Mutating a minibinder against a NUDIX domain-containing protein

A loop proline, set beside a run of surface glutamates, marked the site on the target, a NUDIX domain-containing protein from Candidatus Saccharibacteria. The binder was a 64-residue minibinder with two helices. All structures and effects were computed, and none was measured by experiment.

Target sequence: MINNTTLFVSTVVVKDGKLLVVQEGKNNYGQLDTWNFPAGHVEPGERLVDAAIREAKEESGYTVAIDGVLSVLLKNTDSGMSLVVFFLGHVADGSPVAHEEGIQQVDFVTLEALEKLNLRFPDDMIEPARRALSDKSYSLDIIMDYQEA

Starting binder sequence: MRERTLAEKLGKFGRGSDYEYRKAQRRIERAKERGLADPEYTAREYAEFEANFRRDAPAFLARN

This is the structural model for those sequences.
């Protein structure tokens, strides 16, 4: 069996000193009502920034612009490897539209409120949030994109 | 007739749309639209869903 590695993006969207979070709806299978930043898989043929924008729109209804890279997290578990790129973003369009069906709630919260939520990834989310609120990010030009013709 | 995956079996039995299952299906559909969905990619998506399901829903697995 090939050891699969999955690429994820997550976007910490800041507005007025608060952080965009989405509450995933009940799934039938274990995690209920957890909160996360907008996040998801990077898909075949997709650029990292484009994946971040797409997931933010799908999950929160907001159109966001990406301002920089907050961190890159490598996760090694018994079930495989994941690489997560955390982006800093801001709302480019202030007219939220319907989020997708599997999301129960979309909100902007303070860091204090975030720390009290039932977070999907409590060990992973706080440091990127702290960096985002301090406007500490790396330029997007650290991402070099190669597309084979 | 090929062996169905766990994800396909769940859909067949009308368990409703699981958010993670629907997301996997949308990824497969977009990969197909981009001309990038081969059988190995599709199998990997369902394998990932199945692994996550087994980790996250032990009560369901104990019944089935």
């Amino acid at each position: 069996m090939i050891n699969n590695t999955t690429l994820f993006v997550s976007t910490v969207v800041v507005k007025d000193g608060k952080l965009l979070v989405v509450q995933e709806g009940k799934n039938n299978y274990g995690q209920l009502d957890t909160w996360n930043f907008p996040a998801g898989h990077v898909e075949p043929g997709e650029r990292l920034v484009d994946a971040a924008i797409r997931e933010a729109k799908e999950e929160s209804g907001y159109t966001v612009a990406i301002d920089g890279v907050l961190s890159v997290l490598l996760k090694n578990t018994d079930s495989g490897m994941s690489l997560v790129v955390f982006f800093l973003g801001h709302v480019a369009d202030g007219s939220p539209v319907a989020h997708e069906e599997g999301i129960q709630q979309v909100d902007f919260v303070t860091l204090e409120a975030l720390e009290k939520l039932n977070l999907r990834f409590p060990d992973d989310m706080i440091e990127p949030a702290r960096r985002a609120l301090s406007d500490k990010s790396y330029s997007l030009d650290i991402i070099m994109d190669y597309q084979e013709a | 007739m090929r062996e169905r995956t766990l994800a396909e079996k769940l859909g067949k039995f009308g368990r409703g749309s699981d958010y993670e299952y629907r997301k996997a299906q949308r990824r497969i559909e977009r990969a197909k639209e981009r001309g990038l969905a081969d059988p190995e990619y599709t199998a990997r998506e369902y394998a990932e869903f199945e692994a996550n399901f087994r980790r996250d829903a032990p009560a369901f697995l104990a019944r089935n």

That proline, target Pro44, sat against the turn between the binder's helices. The first helix presented basic side chains to target Glu43, Glu58, Glu59 and Glu100, while the second reached target His41 and Tyr29. This binder was the first working design, and all mutations were made in the binder.

Round 1 tried Arg30His and Arg44Leu. Arg30 had formed salt bridges with target Glu43 and Glu58, close to target Arg54, while Arg44 had grazed target Asn4 and Thr5. The mutations were predicted to compromise affinity. No reliable pose emerged, so the new contacts were unknown. Histidine, shorter and mostly neutral, probably could not replace the arginine's bridges.

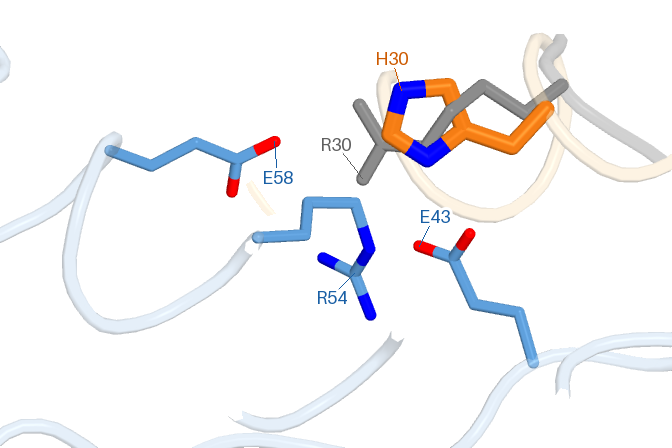
Arg30His near target Glu43, Arg54 and Glu58, with the old side chain gray, the new one orange and target residues blue. Dashes in these pictures mark polar contacts in a single prediction; a bond that most other predictions lack is treated as absent in the text.

Round 2 combined Arg34Asn, Tyr41Trp, Arg44Tyr and Glu48Gln. Arg34 had paired with target Glu43 and hydrogen-bonded to the backbone of target Pro44, on which binder Tyr41 rested. Glu48 had hydrogen-bonded to target His41, and Arg44 was peripheral. Against the working design, the variant was modelled to bind more weakly. Its placement was uncertain, though disturbed polar contacts offered a plausible cause.

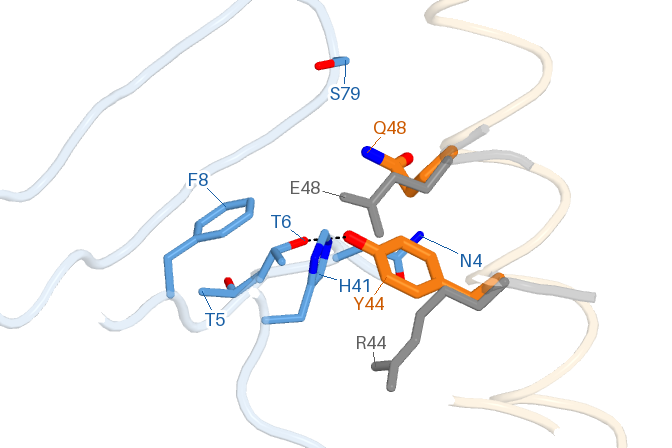
Arg44Tyr and Glu48Gln near target Asn4, Thr5 and His41.

Round 3 introduced Arg26Leu, Ala31Leu, Arg44His and Asp56Leu. Arg26 had bridged to target Glu100 and Ala31 had touched target Pro44, while the others only skimmed the surface. Predicted binding was, tentatively, reduced. The complex could not be modelled dependably. Leucine may have cost a charge pair at position 26 or crowded the proline from position 31.

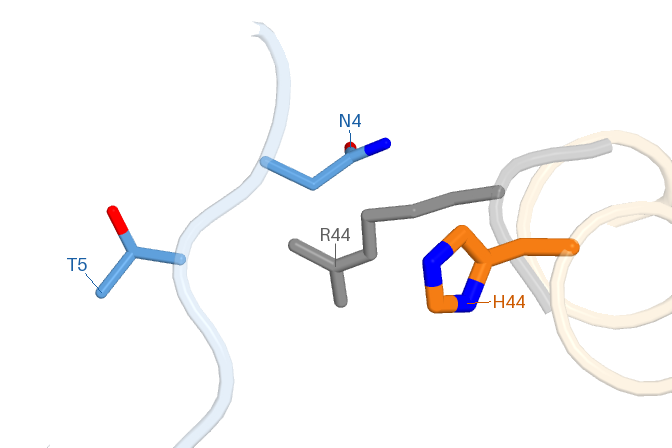
Arg44His beside target Asn4 and Thr5.

Round 4 tested Arg15Ile, Arg30Lys and Leu36Phe. Arg15 had brushed target Asn28, Arg30 had held target Glu43 and Glu58, and Leu36, in the connecting loop, had leaned on target Pro44. The computed interaction lost strength against the working design. No clear binding mode appeared. Keeping a positive charge at position 30 was apparently insufficient in this combination.

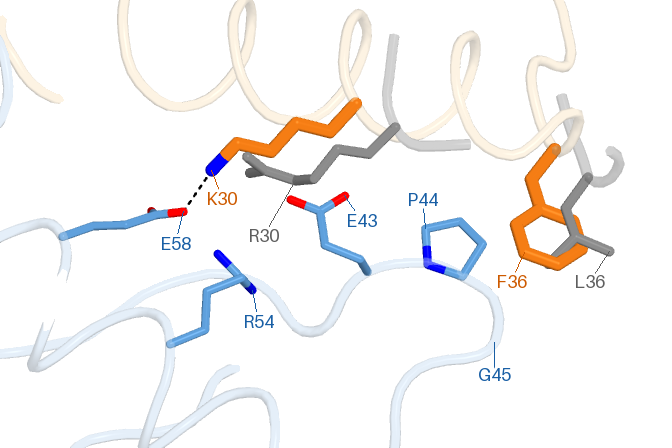
Arg30Lys and Leu36Phe near target Glu43, Pro44 and Glu58.

Round 5 made Arg26Asn, Arg34Trp, Glu48Phe and Phe53Pro. The old residues had engaged target Glu100, Glu43, His41 and Tyr29, respectively. The prediction flagged a possible affinity loss. The pose was unresolved, but removing salt bridges and putting proline inside the second helix could both have contributed.

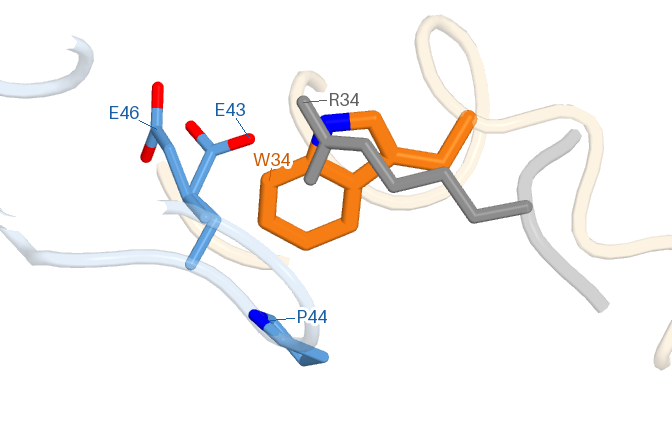
Arg34Trp laid onto the earlier design's pose, near target Glu43, Pro44 and Glu46.

Round 6 brought Lys23His, Arg34Lys and Ala57Gln. Lys23 had paired with target Glu59, Arg34 had held target Glu43 and Pro44, and Ala57 had lain against target Tyr29. Interaction with the target was expected to be disfavoured. Without a trustworthy pose, a weakened charge pair at position 23 was only one candidate explanation.

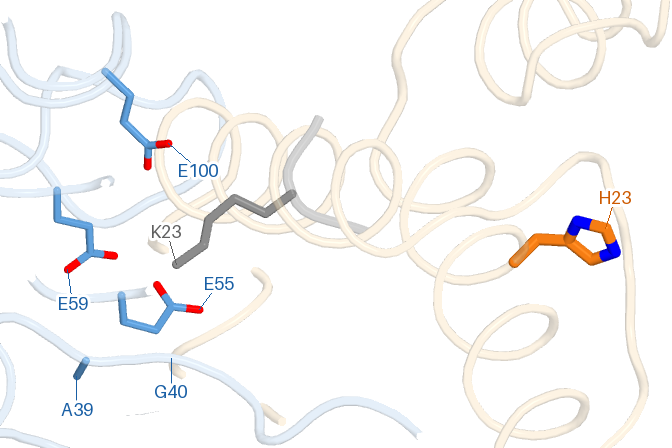
Lys23His laid onto the earlier design's pose, near target Glu55, Glu59 and Glu100.

Round 7 tried Tyr19Ser, Leu36Glu and Arg44Asn. Tyr19 had covered target Glu100 and Gly102, hydrogen-bonding to the former, Leu36 had met target Pro44, and Arg44 had made little contact. The mutations were computed to compromise affinity. The variant had no well-defined position. Serine probably lacked the ring's reach, and glutamate seemed a poor partner for a nonpolar proline.

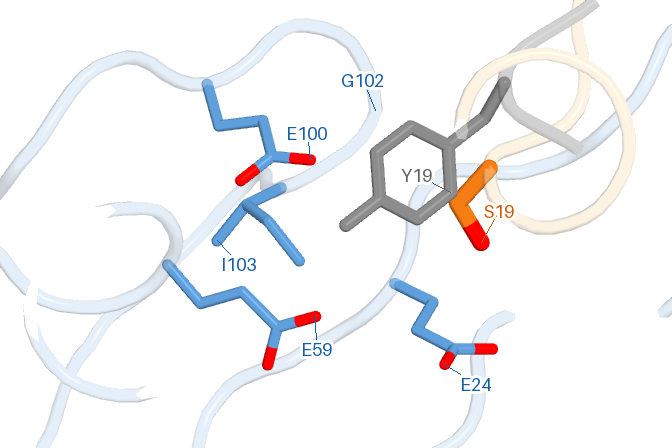
Tyr19Ser among target Glu24, Glu100, Gly102 and Ile103.

Round 8 paired Arg22Lys with Ala31Ile in the first helix. Arg22 had just reached target Glu101, and Ala31 had sat against target Pro44. The variant was predicted to bind more weakly than the working design. Its contacts could not be assigned. As with leucine earlier, the larger residue at position 31 may not have fitted, though neither was tested alone.

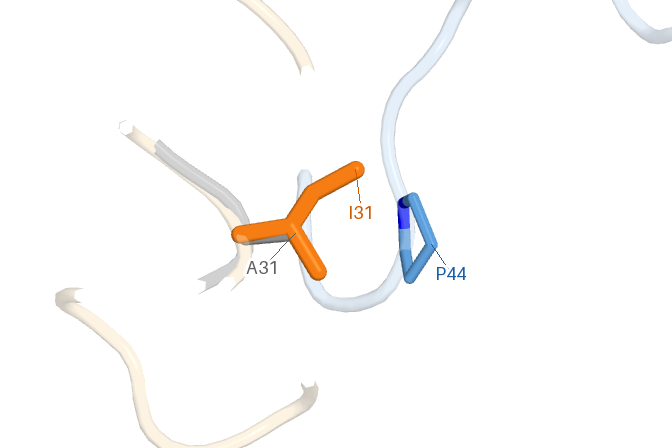
Ala31Ile beside target Pro44.

Round 9 combined Lys23Asp, Glu48Gln, Phe53Trp and Asp56Glu. The first three positions had contacted target Glu59, His41 and Tyr29, respectively, and Asp56 had grazed target Tyr29 and Gln31. Modelled binding was tentatively reduced. The geometry remained uncertain, but aspartate at position 23 would probably have turned attraction to a glutamate into repulsion.

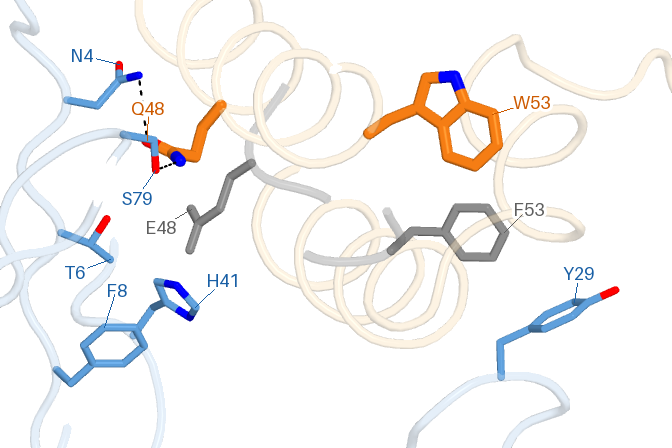
Glu48Gln and Phe53Trp near target His41 and Tyr29.

Round 10 tested Arg26Gln and Arg30Met. Arg26 had bridged to target Glu100, and Arg30 to target Glu43 and Glu58. The predicted interaction lost strength against the working design, still the starting sequence. No convincing pose was found. Both mutations removed positive charge facing an acidic surface, suggesting that at least one of those charges mattered.

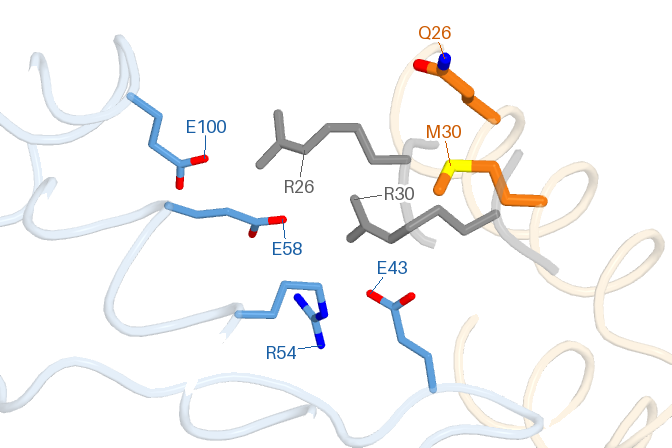
Arg30Met and Arg26Gln laid onto the earlier design's pose, near target Glu43, Glu58 and Glu100.

Round 11 introduced Gly14Leu, Gly16Ala, Arg34Lys and Ala62Arg. Only Arg34 had made steady contacts, with target Glu43 and Pro44. The prediction flagged a possible large affinity gain, and the variant became the working design.

The pose shifted. Ala16 settled against target Gly25 and Lys26, while Lys34 kept the backbone hydrogen bond to target Pro44 but lost the salt bridge. Leu14 and Arg62 found no lasting partner. Elsewhere, binder Lys9 and Lys12 met target Leu32, and binder Arg4 paired with target Asp33. Packing was lost between binder Arg30 and target Glu43, and between binder Ala57 and target Tyr29. Replacing flexible glycines may have steadied the first helix and extended its contact surface, but no single mutation could be credited.

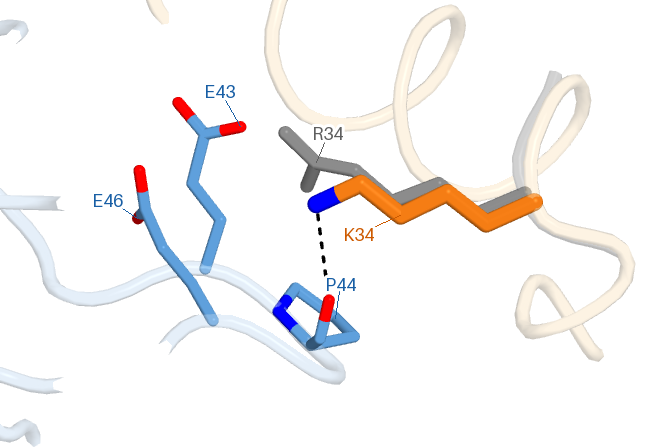
Arg34Lys near target Glu43, Pro44 and Glu46.

Round 12 made Lys9Tyr, Glu20Asp, Arg26Ala and Asp56Glu. Lys9 had touched target Leu32, and Arg26 had paired with target Glu100. Glu20 and Asp56 had both bridged to target Lys26 in the shifted pose. Interaction was expected to be strongly disfavoured, and the mutations were dropped. No dependable pose remained. Alanine could not supply the arginine's charge, and changing the acids' lengths may have misaligned them with the lysine.

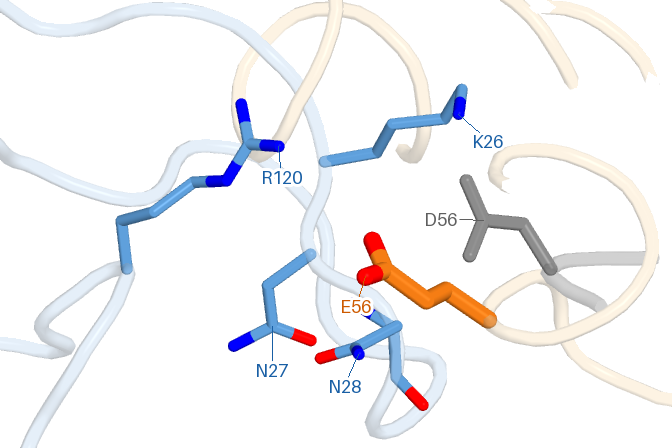
Asp56Glu laid onto the earlier design's pose, near target Lys26, Asn28 and Arg120.

Round 13 paired Ala7Pro with Lys12Val. Ala7 had lacked a steady contact, while Lys12 had rested on target Leu32 and hydrogen-bonded to target Gln104. The mutations were predicted to boost affinity, and both were carried forward. Val12 kept the leucine contact without the hydrogen bond, and binder Phe13 joined it there. Binder Asn64 gained a hydrogen bond to the backbone of target Gly30. Better nonpolar packing was a likely reason, although Pro7, itself without steady contacts, might have reshaped the start of the helix.

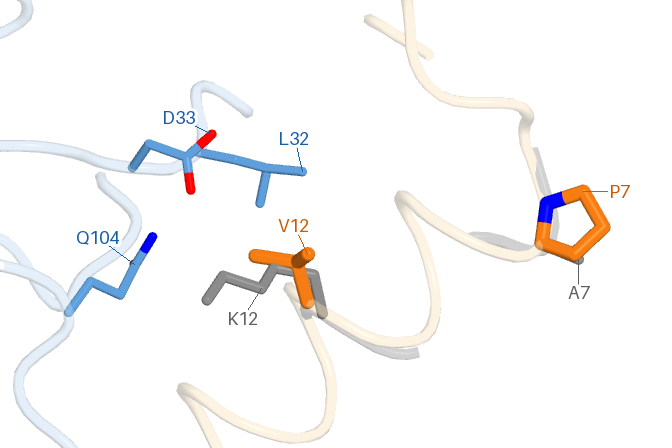
Lys12Val and Ala7Pro with target Leu32, Asp33 and Gln104.

Round 14 tried Gly11Ala in the first helix, Ala37Gly in the loop and Pro58Arg in the second helix. None of the old residues had consistently touched the target. The variant was modelled to bind more tightly than the working design and replaced it. The new residues made no steady contacts either, so contacts did not explain the gain. Removing glycine and proline from helices, while allowing glycine in the loop, may have favoured the bound fold.

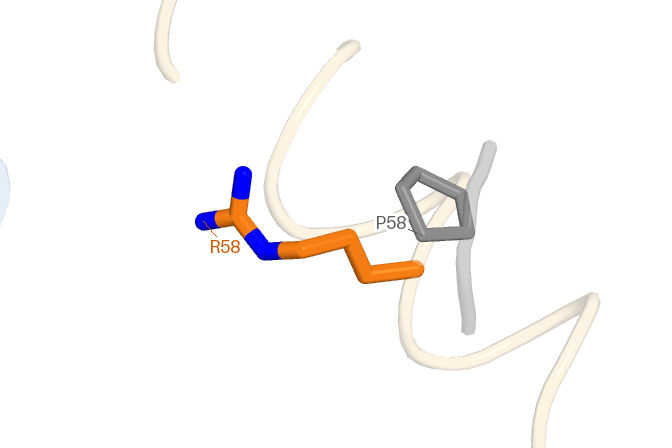
Pro58Arg, with no target residue close enough to be drawn.

Round 15 combined Val12Lys, Ser17Arg and Tyr19Asn. Val12 had touched target Leu32, and Ser17 had brushed target Lys26. Tyr19 had nestled among target Glu24, Glu100, Gly102 and Ile103. Predicted binding was, tentatively, much reduced, so the working design stood. The variant could not be placed reliably. Since lysine at position 12 had earlier allowed a defined pose, suspicion fell more on the missing aromatic ring or on an arginine near the target's lysine.

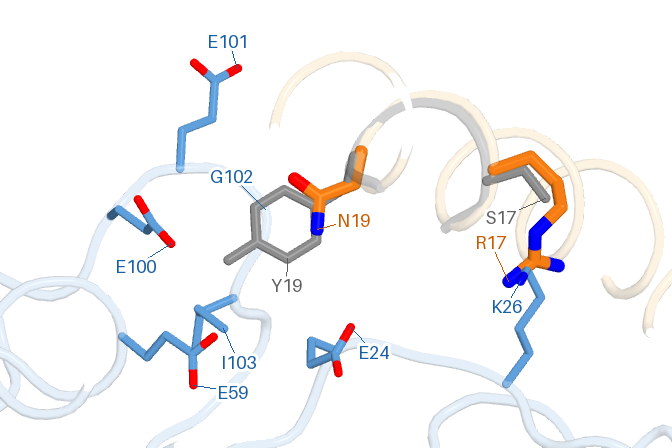
Tyr19Asn and Ser17Arg laid onto the earlier design's pose, near target Glu24, Lys26, Glu100 and Ile103.

Round 16 tested Val12Met and Arg27Asn. Val12 had lain against target Leu32, while Arg27 had stretched along target His41 and Glu43, hydrogen-bonding to the histidine. The computed interaction lost much strength against the working design, which was retained. Met12 only skimmed its target neighbours, and Asn27 kept the hydrogen bond without the packing. Binder Glu48 also stopped packing against target His41, and binder Asn64 lost its bond to target Gly30. New salt bridges, from binder Glu20 to target Arg120 and binder Lys23 to target Glu55, apparently could not offset the looser fit.

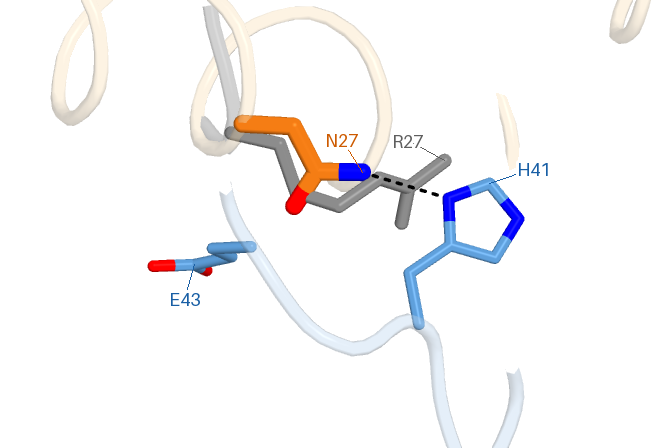
Arg27Asn beside target His41 and Glu43.

Round 17 introduced Arg27Asp, Tyr41His, Glu48Thr and Arg63Phe. Arg27 and Glu48 had held target His41, binder Tyr41 had touched target Pro44, and Arg63 had hydrogen-bonded to the backbone of target Tyr29. The prediction flagged a possible large affinity loss, and the variant was set aside.

Asp27 lay near target Glu43 and Glu55, and Thr48 bonded to target Asn4 and Thr6 instead of the histidine. The binder's new His41 still touched target Pro44, but binder Lys34 lost its bond there. Phe63 rested on target Tyr29 and Gly30 without a hydrogen bond. Charge repulsion and lost bonds probably outweighed the additions, which included binder Glu45 bonding to target His41 and binder Lys23 pairing with target Glu55.

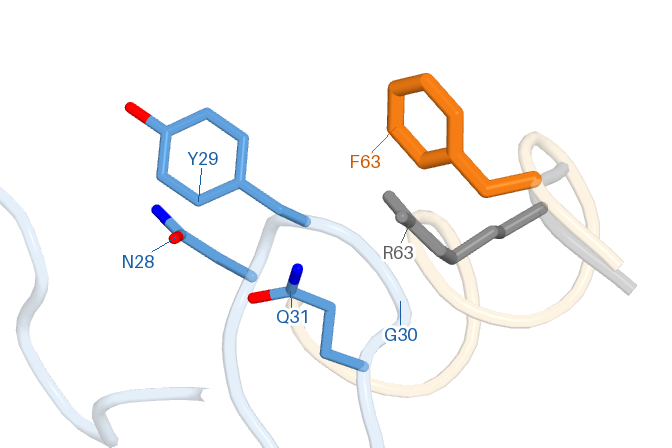
Arg63Phe near target Asn28, Tyr29, Gly30 and Gln31.

The best design overall came from round 14, with a confidently modelled interface and far better predicted binding than the start. It carried Ala7Pro, Gly11Ala, Lys12Val, Gly14Leu, Gly16Ala, Arg34Lys, Ala37Gly, Pro58Arg and Ala62Arg.

Final binder sequence: MRERTLPEKLAVFLRASDYEYRKAQRRIERAKEKGLGDPEYTAREYAEFEANFRRDARAFLRRN

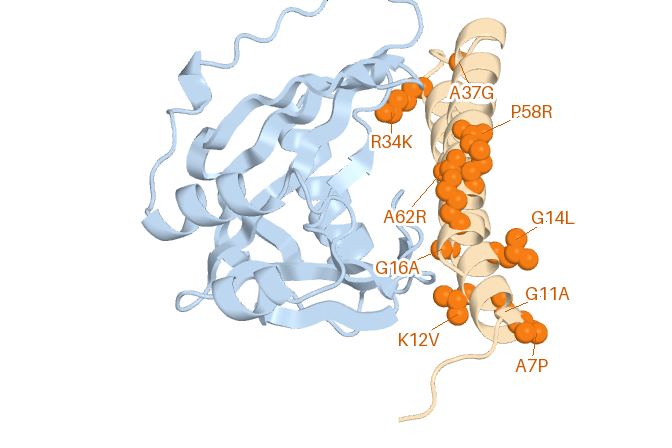
The whole final complex, with the target pale blue, the binder pale orange and side chains that differ from the start as orange spheres.

The predictions favoured a binder with positive side chains at positions 23, 26 and 30, facing target Glu59, Glu100, Glu43 and Glu58. They favoured binder Arg27 and Glu48 around target His41, binder Tyr19 against the target's Glu100 loop, and binder Glu20 and Asp56 beside target Lys26. Target Pro44 was best served by a small residue at binder position 31, a hydrogen-bond donor at 34, and leucine and tyrosine at 36 and 41. At the other end, binder Val12 and Phe13 covered target Leu32, Ala16 fitted against target Gly25, and Arg63 and Asn64 bonded to the target's backbone.

Because mutations always came in groups, these preferences remained inferences. The predicted gains accompanied fewer glycines within the helices and compact nonpolar contacts along the first helix. The changes to avoid appeared to be neutralising or reversing the basic face, adding bulk at position 31, and shortening Tyr19 or Arg27.